# An antibody Fv against an FMN reductase-like domain

The target is an NADPH-dependent FMN reductase-like domain-containing protein from Sphingomonadales, and the sequence used may be just one domain of it. Its site combines a hydrophobic strand near the chain's end, the face of a helix, and nearby strands and loops bearing charged residues. All structures and binding outcomes here come from computation, and none has been measured.

Target: MTVIALSARRRSLASFENAYAVAIQLRENTGVDQFVVRTDNPIQPFRVSRCRPHHPESLLALVA

Starting antibody: VH: DVQLKQSGSSLVQPSQSLSVTCTVSGFSSTIYGDHWVRQSPGKGLEWLGVIWDDGKTNYNAAFISRLSITKDNSKSQVFFKMNSLQARDTAIYYCARQVFRAYGIGTIEYWGQGTSVTVSS VL: DIQVTQTPSSLSASLGGKVTITCKTSQDIYIFLAWYQHKPGKGPRLLIHYSSRLQPGIPSRFSGSGSGRDYSFSISNLEPEDIATYYCLQRYKGSTFGGGTKLEIK

In silico complex, binder last:
């Protein structure tokens, strides 16, 4: 078992949870709603944005 | 509290169109999605599509050629139209609202009472 | 498109017992799975979202777990009101219901 294989799976789950945590922090720091977005990019499957996503991306969570 | 009220049951001839209206009340958030789902004896629950608060839509690929979801924000109404119905389209059709609770993941939480649609042979 | 396979298609169990229903997906859905209860004459009722988060007002005898492609839903201390059809729903990419599990109680 390699660190890379375990890290890739854990980064995907942690990437959403990390993105959600970042969204919470940004919401608290800025006072602006944050969107947690599913991308179609396997290298960066989740991102945080203050703008609504558009197709093909989709909204997974909102921190308001 | 959120309520979704659907237009009543209908009997539809083969190849005709189905129209269902969903009226939403008691909701104050600006971010939401209004989904359409049907329940048929052969397939259980089946997701058909969504219209978002900003008017953008996403449809199940199997239905995209005959499905149209639109809305009138001034009346808090969502309109579902499906063309070219056949016997296999006999089902109960539901509208449902996806909400995003504060600190929360979007969930399809509020459901209409259902509209029973029978396609006669 | 994400395929969802729900098993079993039907269940029969005794009052006070426990049942478990599973959903398997064709790809990782990152825990974006919900469980619904559906009774005739009513709209579906959301029980659990994000694999394991119980909705407000849902009794704790309902539970969910799983990650990746494998998800489970259990009802303990079965009551007569639990007679229903249960569905999972993946919501990571698009939306796909499982085929459903019809629960009967003897």
């Amino acid at each position: 078992m390699t660190v890379i294989a375990l890290s890739a799976r854990r980064r995907s789950l942690a990437s959403f949870e990390n993105a959600y945590a970042v969204a919470i922090q940004l919401r608290e720091n800025t006072g602006v709603d944050q969107f947690v977005v599913r991308t179609d990019n396997p290298i960066q499957p989740f991102r945080v944005s203050r703008c609504r996503p558009h197709h093909p991306e989709s909204l997974l969570a909102l921190v308001a | 509290d959120v309520q979704l009220k659907q237009s009543g049951s209908s009997l539809v001839q083969p190849s005709q169109s189905l129209s269902v209206t969903c009226t939403v009340s008691g909701f104050s958030s600006t971010i939401y999605g209004d989904h359409w789902v049907r329940q048929s004896p052969g397939k259980g629950l089946e997701w058909l599509g969504v219209i978002w608060d900003d008017g953008k839509t996403n449809y199940n690929a199997a239905f995209i050629s005959r499905l149209s979801i639109t809305k009138d924000n001034s009346k808090s109404q969502v309109f579902f139209k499906m063309n070219s119905l056949q016997a296999r389209d006999t089902a109960i059709y539901y509208c449902a609202r996806q909400v995003f609770r504060a600190y929360g993941i979007g969930t399809i939480e509020y459901w209409g009472q259902g509209t029973s649609v029978t396609v006669s042979s | 498109d994400i395929q969802v396979t729900q098993t079993p298609s039907s269940l029969s169990a005794s009052l006070g017992g426990k049942v478990t229903i599973t959903c398997k997906t064709s790809q990782d859905i990152y825990i974006f799975l919900a469980w619904y209860q559906h009774k005739p004459g009513k709209g579906p009722r959301l029980l659990i979202h994000y694999s394991s988060r119980l909705q407000p007002g849902i009794p704790s005898r309902f539970s969910g777990s799983g990650s990746g492609r494998d998800y489970s839903f259990s009802i303990s201390n079965l009551e007569p009101e639990d007679i229903a059809t249960y569905y999972c729903l993946q919501r990571y990419k698009g939306s796909t219901f499982g085929g459903g599990t019809k629960l009967e109680i003897k």

Numbering runs sequentially along each chain, without an antibody scheme. Binder residues are marked VH or VL.

In the starting model, CDR-H3 pairs backbone to backbone with the target's Leu60 and Leu62, while VL aromatics meet its Phe16 and Phe46. Salt bridges join VH Asp53 to target Arg52 and VL Lys93 to target Asp40. Each variant is made from, and compared with, the best design so far, called the incumbent.

## The rim and the VL aromatics

The first variant combines VH I31T, VH D54R and VL Y30A, and is predicted to be very harmful. In the incumbent, VH Ile31 rests against target Phe35 and Leu62, VH Asp54 grazes Arg52, and VL Tyr30 lies on Phe46. The variant cannot be placed reliably. Lost hydrophobic surface and a positive charge near Arg52 are both plausible causes.

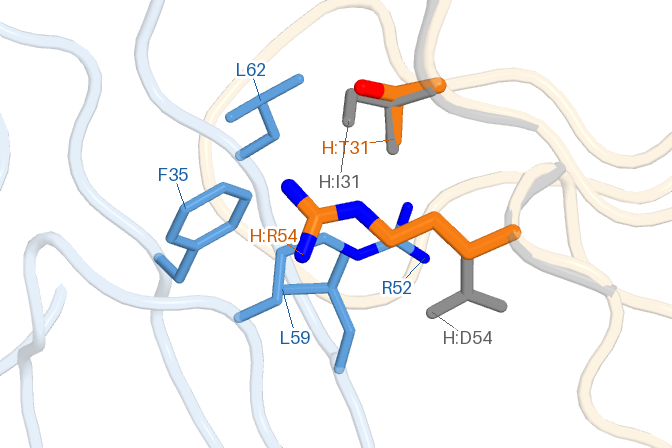
VH I31T and D54R, overlaid on the earlier pose near target Phe35, Arg52 and Leu62, with old side chains gray, new ones orange and target residues blue. Only one of the repeated predictions is pictured each time, with dashes for its possible hydrogen bonds; the description keeps to bonds found in a majority of the models.

VL F32Y alone is predicted to be severely harmful. VL Phe32 sits against target Phe16 and Leu60, and with tyrosine no dependable binding mode emerges. The only addition is a hydroxyl, which suggests that this greasy spot lacks room or a partner for a polar group.

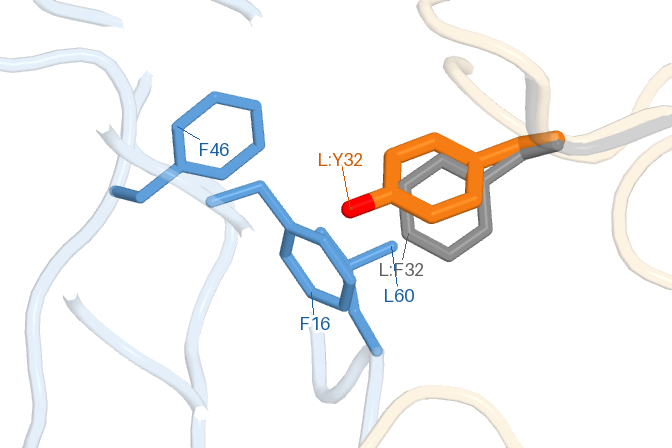
VL F32Y, overlaid on the earlier pose beside target Phe16, Phe46 and Leu60.

With VL Y92K, the predicted effect is very harmful. VL Tyr92 lies against target Arg38 and Phe46, and its backbone hydrogen-bonds to Arg38. The lysine variant has no settled placement, probably because a ring suited to both neighbours gives way to a charge that repels arginine.

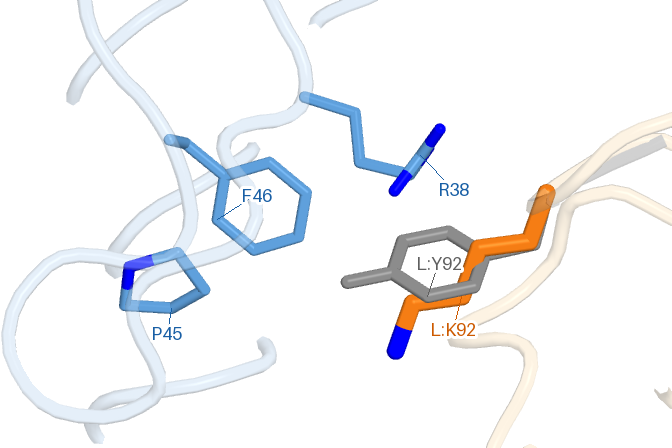
VL Y92K, overlaid on the earlier pose near target Arg38, Pro45 and Phe46.

## CDR-H2 and the tip of CDR-H3

VH D53Y is predicted to do great harm. Tyrosine cannot reproduce the salt bridge from VH Asp53 to target Arg52, and the complex becomes uncertain. The lost charge, the added bulk or both may be responsible.

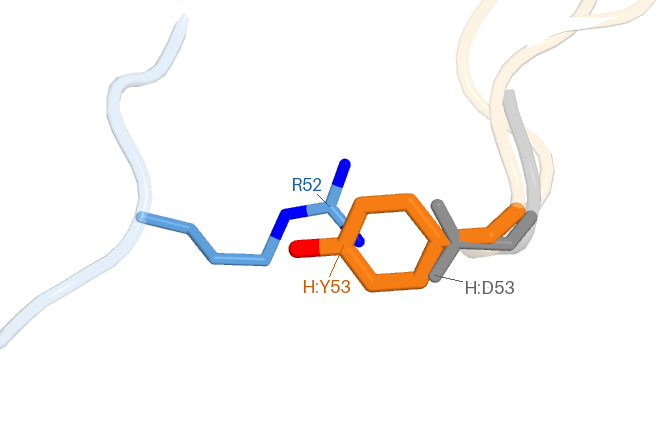
VH D53Y, overlaid on the earlier pose next to target Arg52.

Pairing VH Y103D with VL Y92K is predicted to be very harmful. VH Tyr103 touches target Val63 and bonds through its backbone to Tyr20, but the variant yields no trustworthy contacts. Since VL Y92K is damaging alone, this says little about the aspartate.

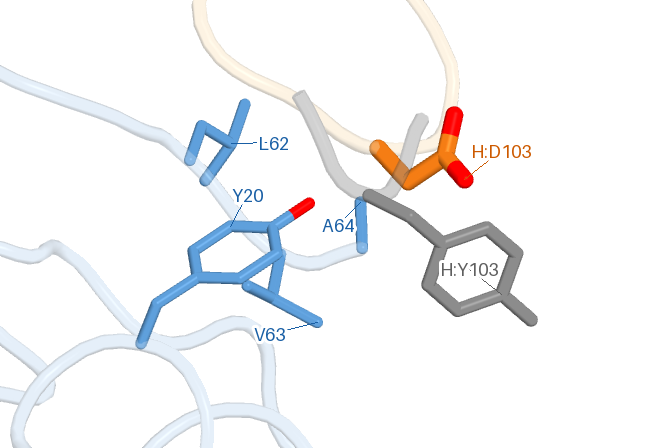
VH Y103D among target Tyr20, Leu62, Val63 and Ala64.

Together, VH I31V, Q98M and Y103R are predicted to be very helpful, and all three pass into the new incumbent. VH Arg103 keeps the contact with target Val63 and hydrogen-bonds to the backbone of Ala64, though the bond to Tyr20 is absent from this model. VH Val31 only brushes Phe35, Leu62 and their neighbours, and VH position 98 has no stable target contact before or after. Elsewhere, VL Tyr30 gains a contact with Pro45. The Ala64 bond is an attractive explanation, but this variant cannot apportion credit.

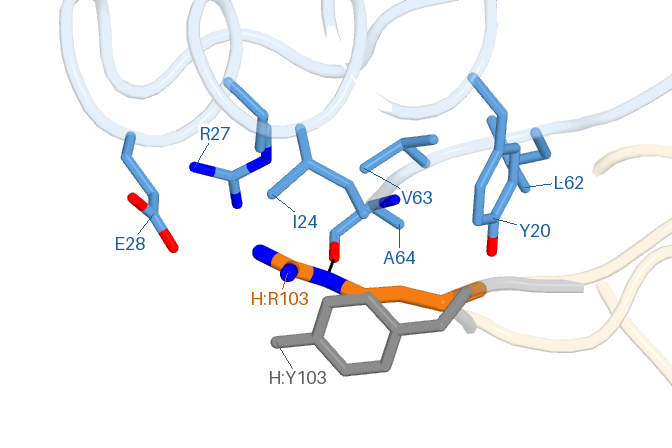
VH Y103R with target Tyr20, Arg27, Glu28, Val63 and Ala64.

## The flanks of the strand and the VL surface

A variant carrying VH V31Q, VH R101L and VL Y30R is predicted to be highly harmful, and its position on the target is unresolved. VH Val31 and Arg101 make only glancing contacts in the incumbent, whereas VL Tyr30 covers target Pro45 and Phe46. Putting a charge on that nonpolar patch is a likely cost, though not an isolated one.

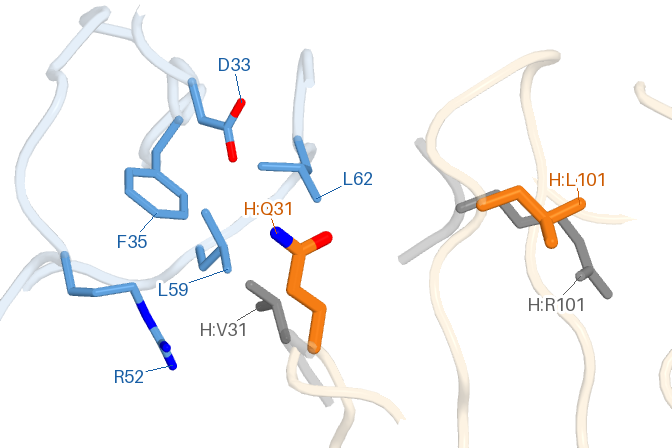
VH V31Q and R101L, overlaid on the earlier pose near target Phe35, Arg52, Leu59 and Leu62.

For VL Y30M, Y50F and Y92Q together, the prediction is very harmful. VL Met30 still reaches target Pro45 and Phe46. VL Phe50 stays on Phe16 but lacks the hydroxyl with which tyrosine bonds to Glu17. VL Gln92 touches Arg38, yet loses Phe46 and the backbone bond. VL Lys93 also parts from Arg38, while VL Phe32 picks up Phe46. These tyrosines seem to offer more than hydrophobic contact alone.

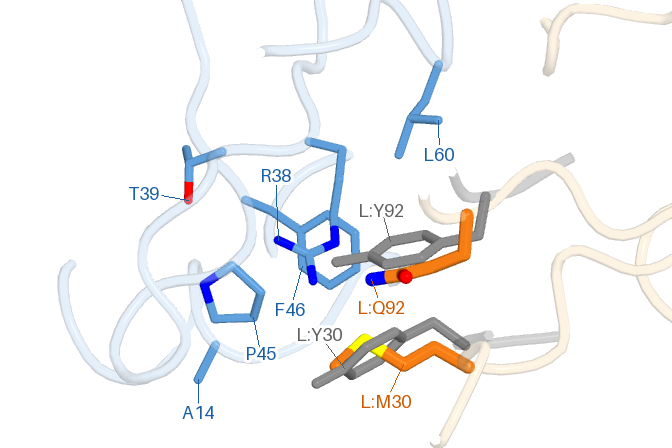
VL Y92Q and Y30M around target Arg38, Pro45 and Phe46.

## The CDR-H3 tip and its surroundings

The reversion VH R103Y is predicted to be harmful. The tyrosine bonds through its backbone to target Tyr20, but arginine's contacts with Val63 and Ala64 disappear, as does the backbone pairing of VH Ala102 with Ala64. This single change shows that arginine contributes, perhaps because its long, flexible hydrogen-bond donor secures the end of the target strand.

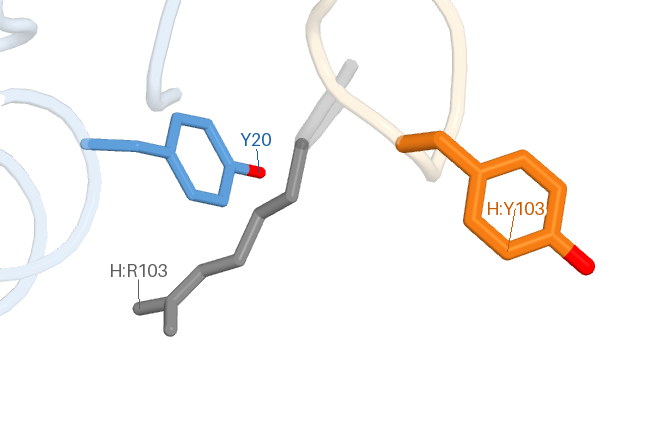
VH R103Y near target Tyr20, with the old binder overlaid on the new pose.

VH S29P with T107I is predicted to be helpful, and the pair enters the incumbent. Neither position holds a lasting contact with the target, before or after, so contacts do not explain the gain. Proline might stiffen CDR-H1, or isoleucine might support CDR-H3.

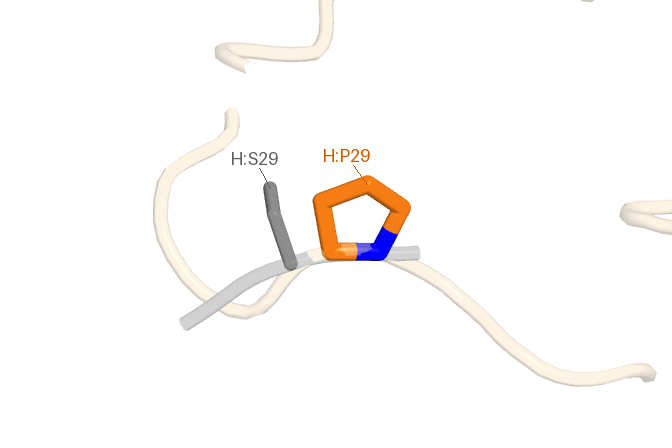
VH S29P, with no target residue near enough to be drawn.

## The helix face and the Arg38 patch

Combining VL F32Y and Y50N is predicted to be very harmful, leaving no credible docking. In the incumbent both rings lie against target Phe16, and VL Tyr50 also bonds to Glu17. Asparagine is probably too short to do both jobs, but F32Y could account for the result by itself.

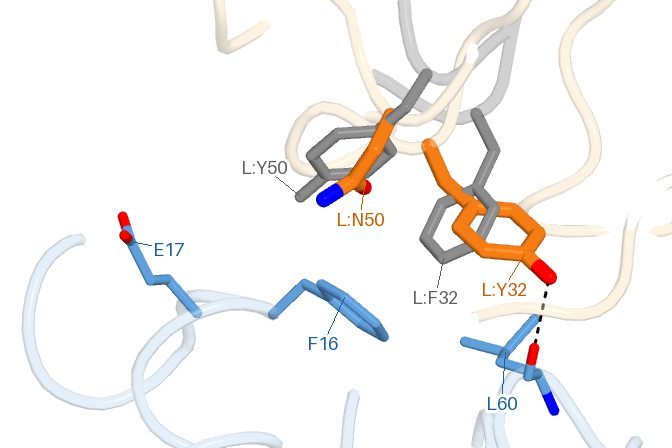
VL F32Y and Y50N beside target Phe16, Glu17 and Leu60.

Great harm is predicted for VH D53W with VL I31W and Y92Q. The changes remove the salt bridge partner of target Arg52, add bulk where VL Ile31 skims Glu17, and take away the ring against Arg38 and Phe46. With no reliable model of the complex, their shares remain unknown.

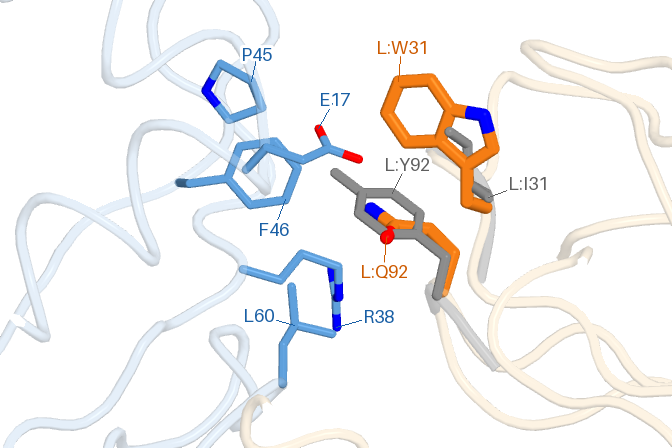
VL Y92Q and I31W, overlaid on the earlier pose near target Glu17, Arg38 and Phe46.

On its own, VL I31S is predicted to be helpful, and it is carried forward. Isoleucine only skims target Glu17, and serine makes no persistent contact. No new bond explains the gain, although a small polar residue may suit an exposed position beside a carboxylate better than a hydrophobic one.

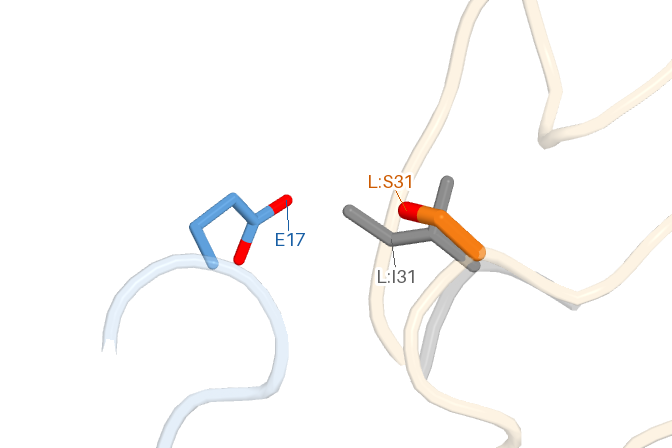
VL I31S near target Glu17.

## Around the paired strand

VH D54Q plus VL R91W is predicted to be strongly harmful. Both turn faint contacts into closer ones, VH Gln54 with target Arg52 and VL Trp91 with Leu60. However, the binder shifts. VH Lys56 loses its hydrogen bond to His54, VH Arg103 loses its bond to Ala64, and VL Tyr30 leaves Pro45. The extra local packing appears to come at the expense of the wider fit.

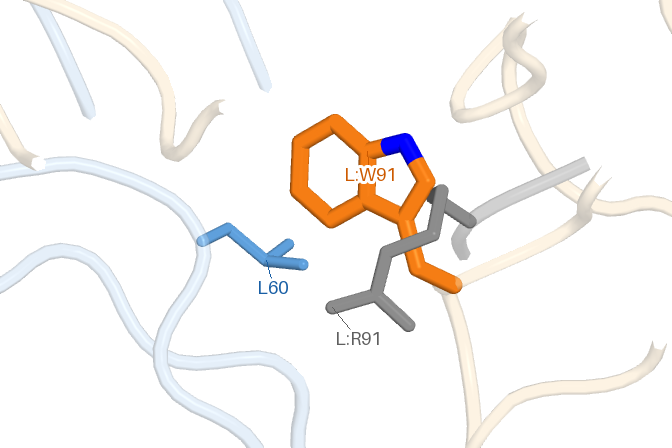
VL R91W against target Leu60.

The set VH R103Y, VL Y30S and VL F32L is predicted to be very harmful. VH Tyr103 keeps only the backbone bond to target Tyr20, and VH Ala102 again lets go of Ala64. VL Ser30 loses Pro45 and scarcely reaches Phe46, while VL Leu32 keeps Phe16 but not Leu60. The salt bridge from VL Lys93 to Asp40 also breaks. Closer contact of VH Val31 with Phe35 and Leu62 does not make up for these losses.

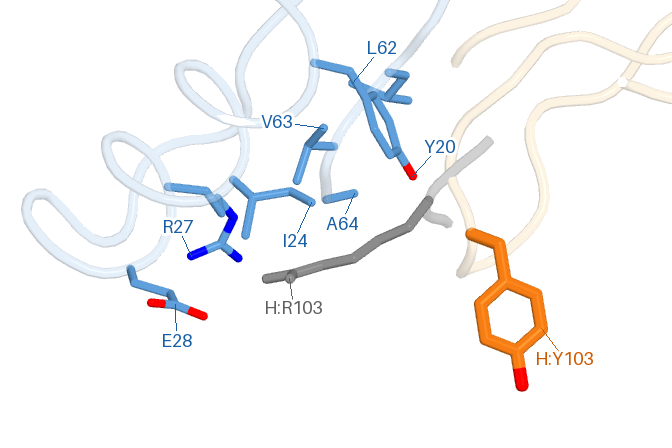
VH R103Y with target Tyr20, Arg27, Glu28, Val63 and Ala64.

Taken together, VH R103K, VH G106Q and VL Y50D are predicted to be severely harmful, with no well-defined complex. Lysine keeps the charge of VH Arg103 but may miss target Ala64. Glutamine may crowd the spot where VH Gly106 pairs with Leu60. Aspartate removes the VL ring from Phe16 and brings a like charge toward Glu17. None of these effects is tested separately.

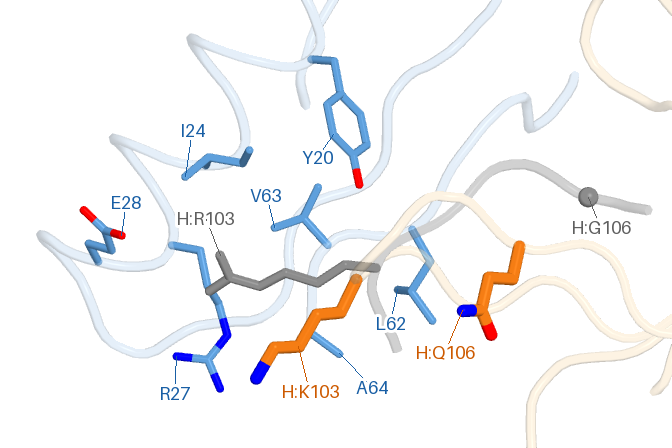
VH R103K and G106Q, overlaid on the earlier pose near target Tyr20, Leu62, Val63 and Ala64.

VH R101I with I105L is predicted to be very harmful. VH Leu105 still meets target Phe16, and VH Ile101 gives up only a slight touch on Leu62. The larger losses lie nearby: VH Phe100 leaves Leu60, VH Ala102 leaves Ala64, and VH Arg103 leaves Val63, although VH Tyr32 gains packing and a hydrogen bond at Leu59. The changes seem to disturb how CDR-H3 sits along the strand.

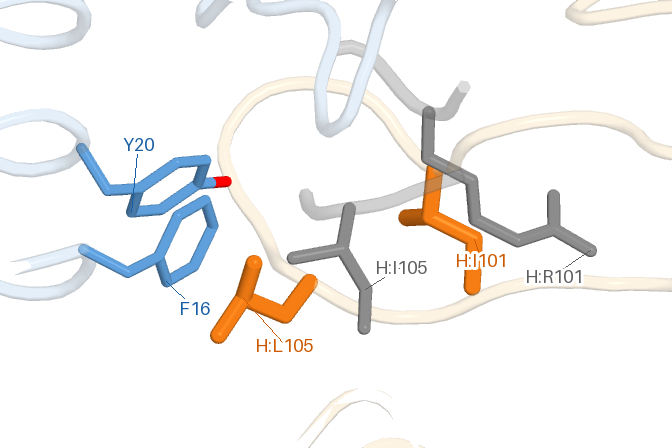
VH I105L and R101I near target Phe16 and Tyr20, with the old binder overlaid on the new pose.

## The whole interface

The best design carries VH S29P, I31V, Q98M, Y103R and T107I, plus VL I31S. It is predicted to bind far better than the start, with a confidently modelled interface.

Final antibody: VH: DVQLKQSGSSLVQPSQSLSVTCTVSGFSPTVYGDHWVRQSPGKGLEWLGVIWDDGKTNYNAAFISRLSITKDNSKSQVFFKMNSLQARDTAIYYCARMVFRARGIGIIEYWGQGTSVTVSS VL: DIQVTQTPSSLSASLGGKVTITCKTSQDIYSFLAWYQHKPGKGPRLLIHYSSRLQPGIPSRFSGSGSGRDYSFSISNLEPEDIATYYCLQRYKGSTFGGGTKLEIK

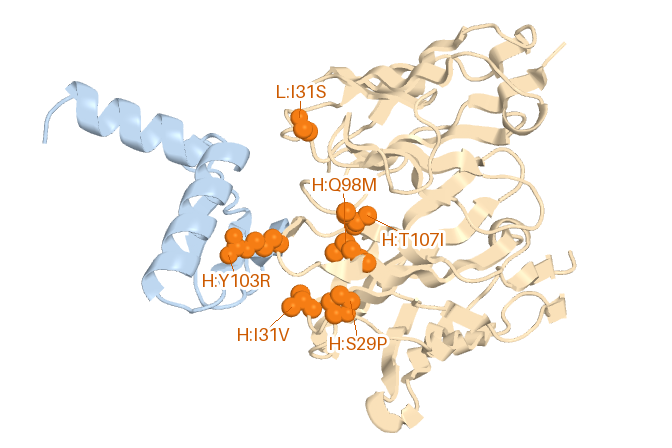
The final complex, with the target pale blue, the binder pale orange and the side chains that differ from the start as orange spheres.

The predictions favor a CDR-H3 that runs along the target strand from Leu60 to Ala64. VH Ala102, Gly104 and Gly106 supply backbone pairing, VH Phe100 covers the strand's hydrophobic side chains, and VH Ile105 meets Phe16. At VH 103, arginine is preferred to tyrosine and reaches Ala64.

On VL, the models favor aromatics: Phe32 against target Phe16 and Leu60, Tyr50 at Phe16 and Glu17, Tyr30 over Pro45 and Phe46, and Tyr92 at Arg38 and Phe46. The rim takes complementary polar groups, with VH Asp53 for Arg52, VH Lys56 for His54 and VL Lys93 for Asp40.

The clearest changes to avoid are a hydroxyl on VL Phe32, lysine at VL 92 and tyrosine at VH 53. Added bulk at the edges and changes that unseat CDR-H3 also look risky, though that evidence comes from combined changes. Predicted gains can come from positions with little or no target contact, such as a small polar residue at VL 31, while the central contacts stay in place.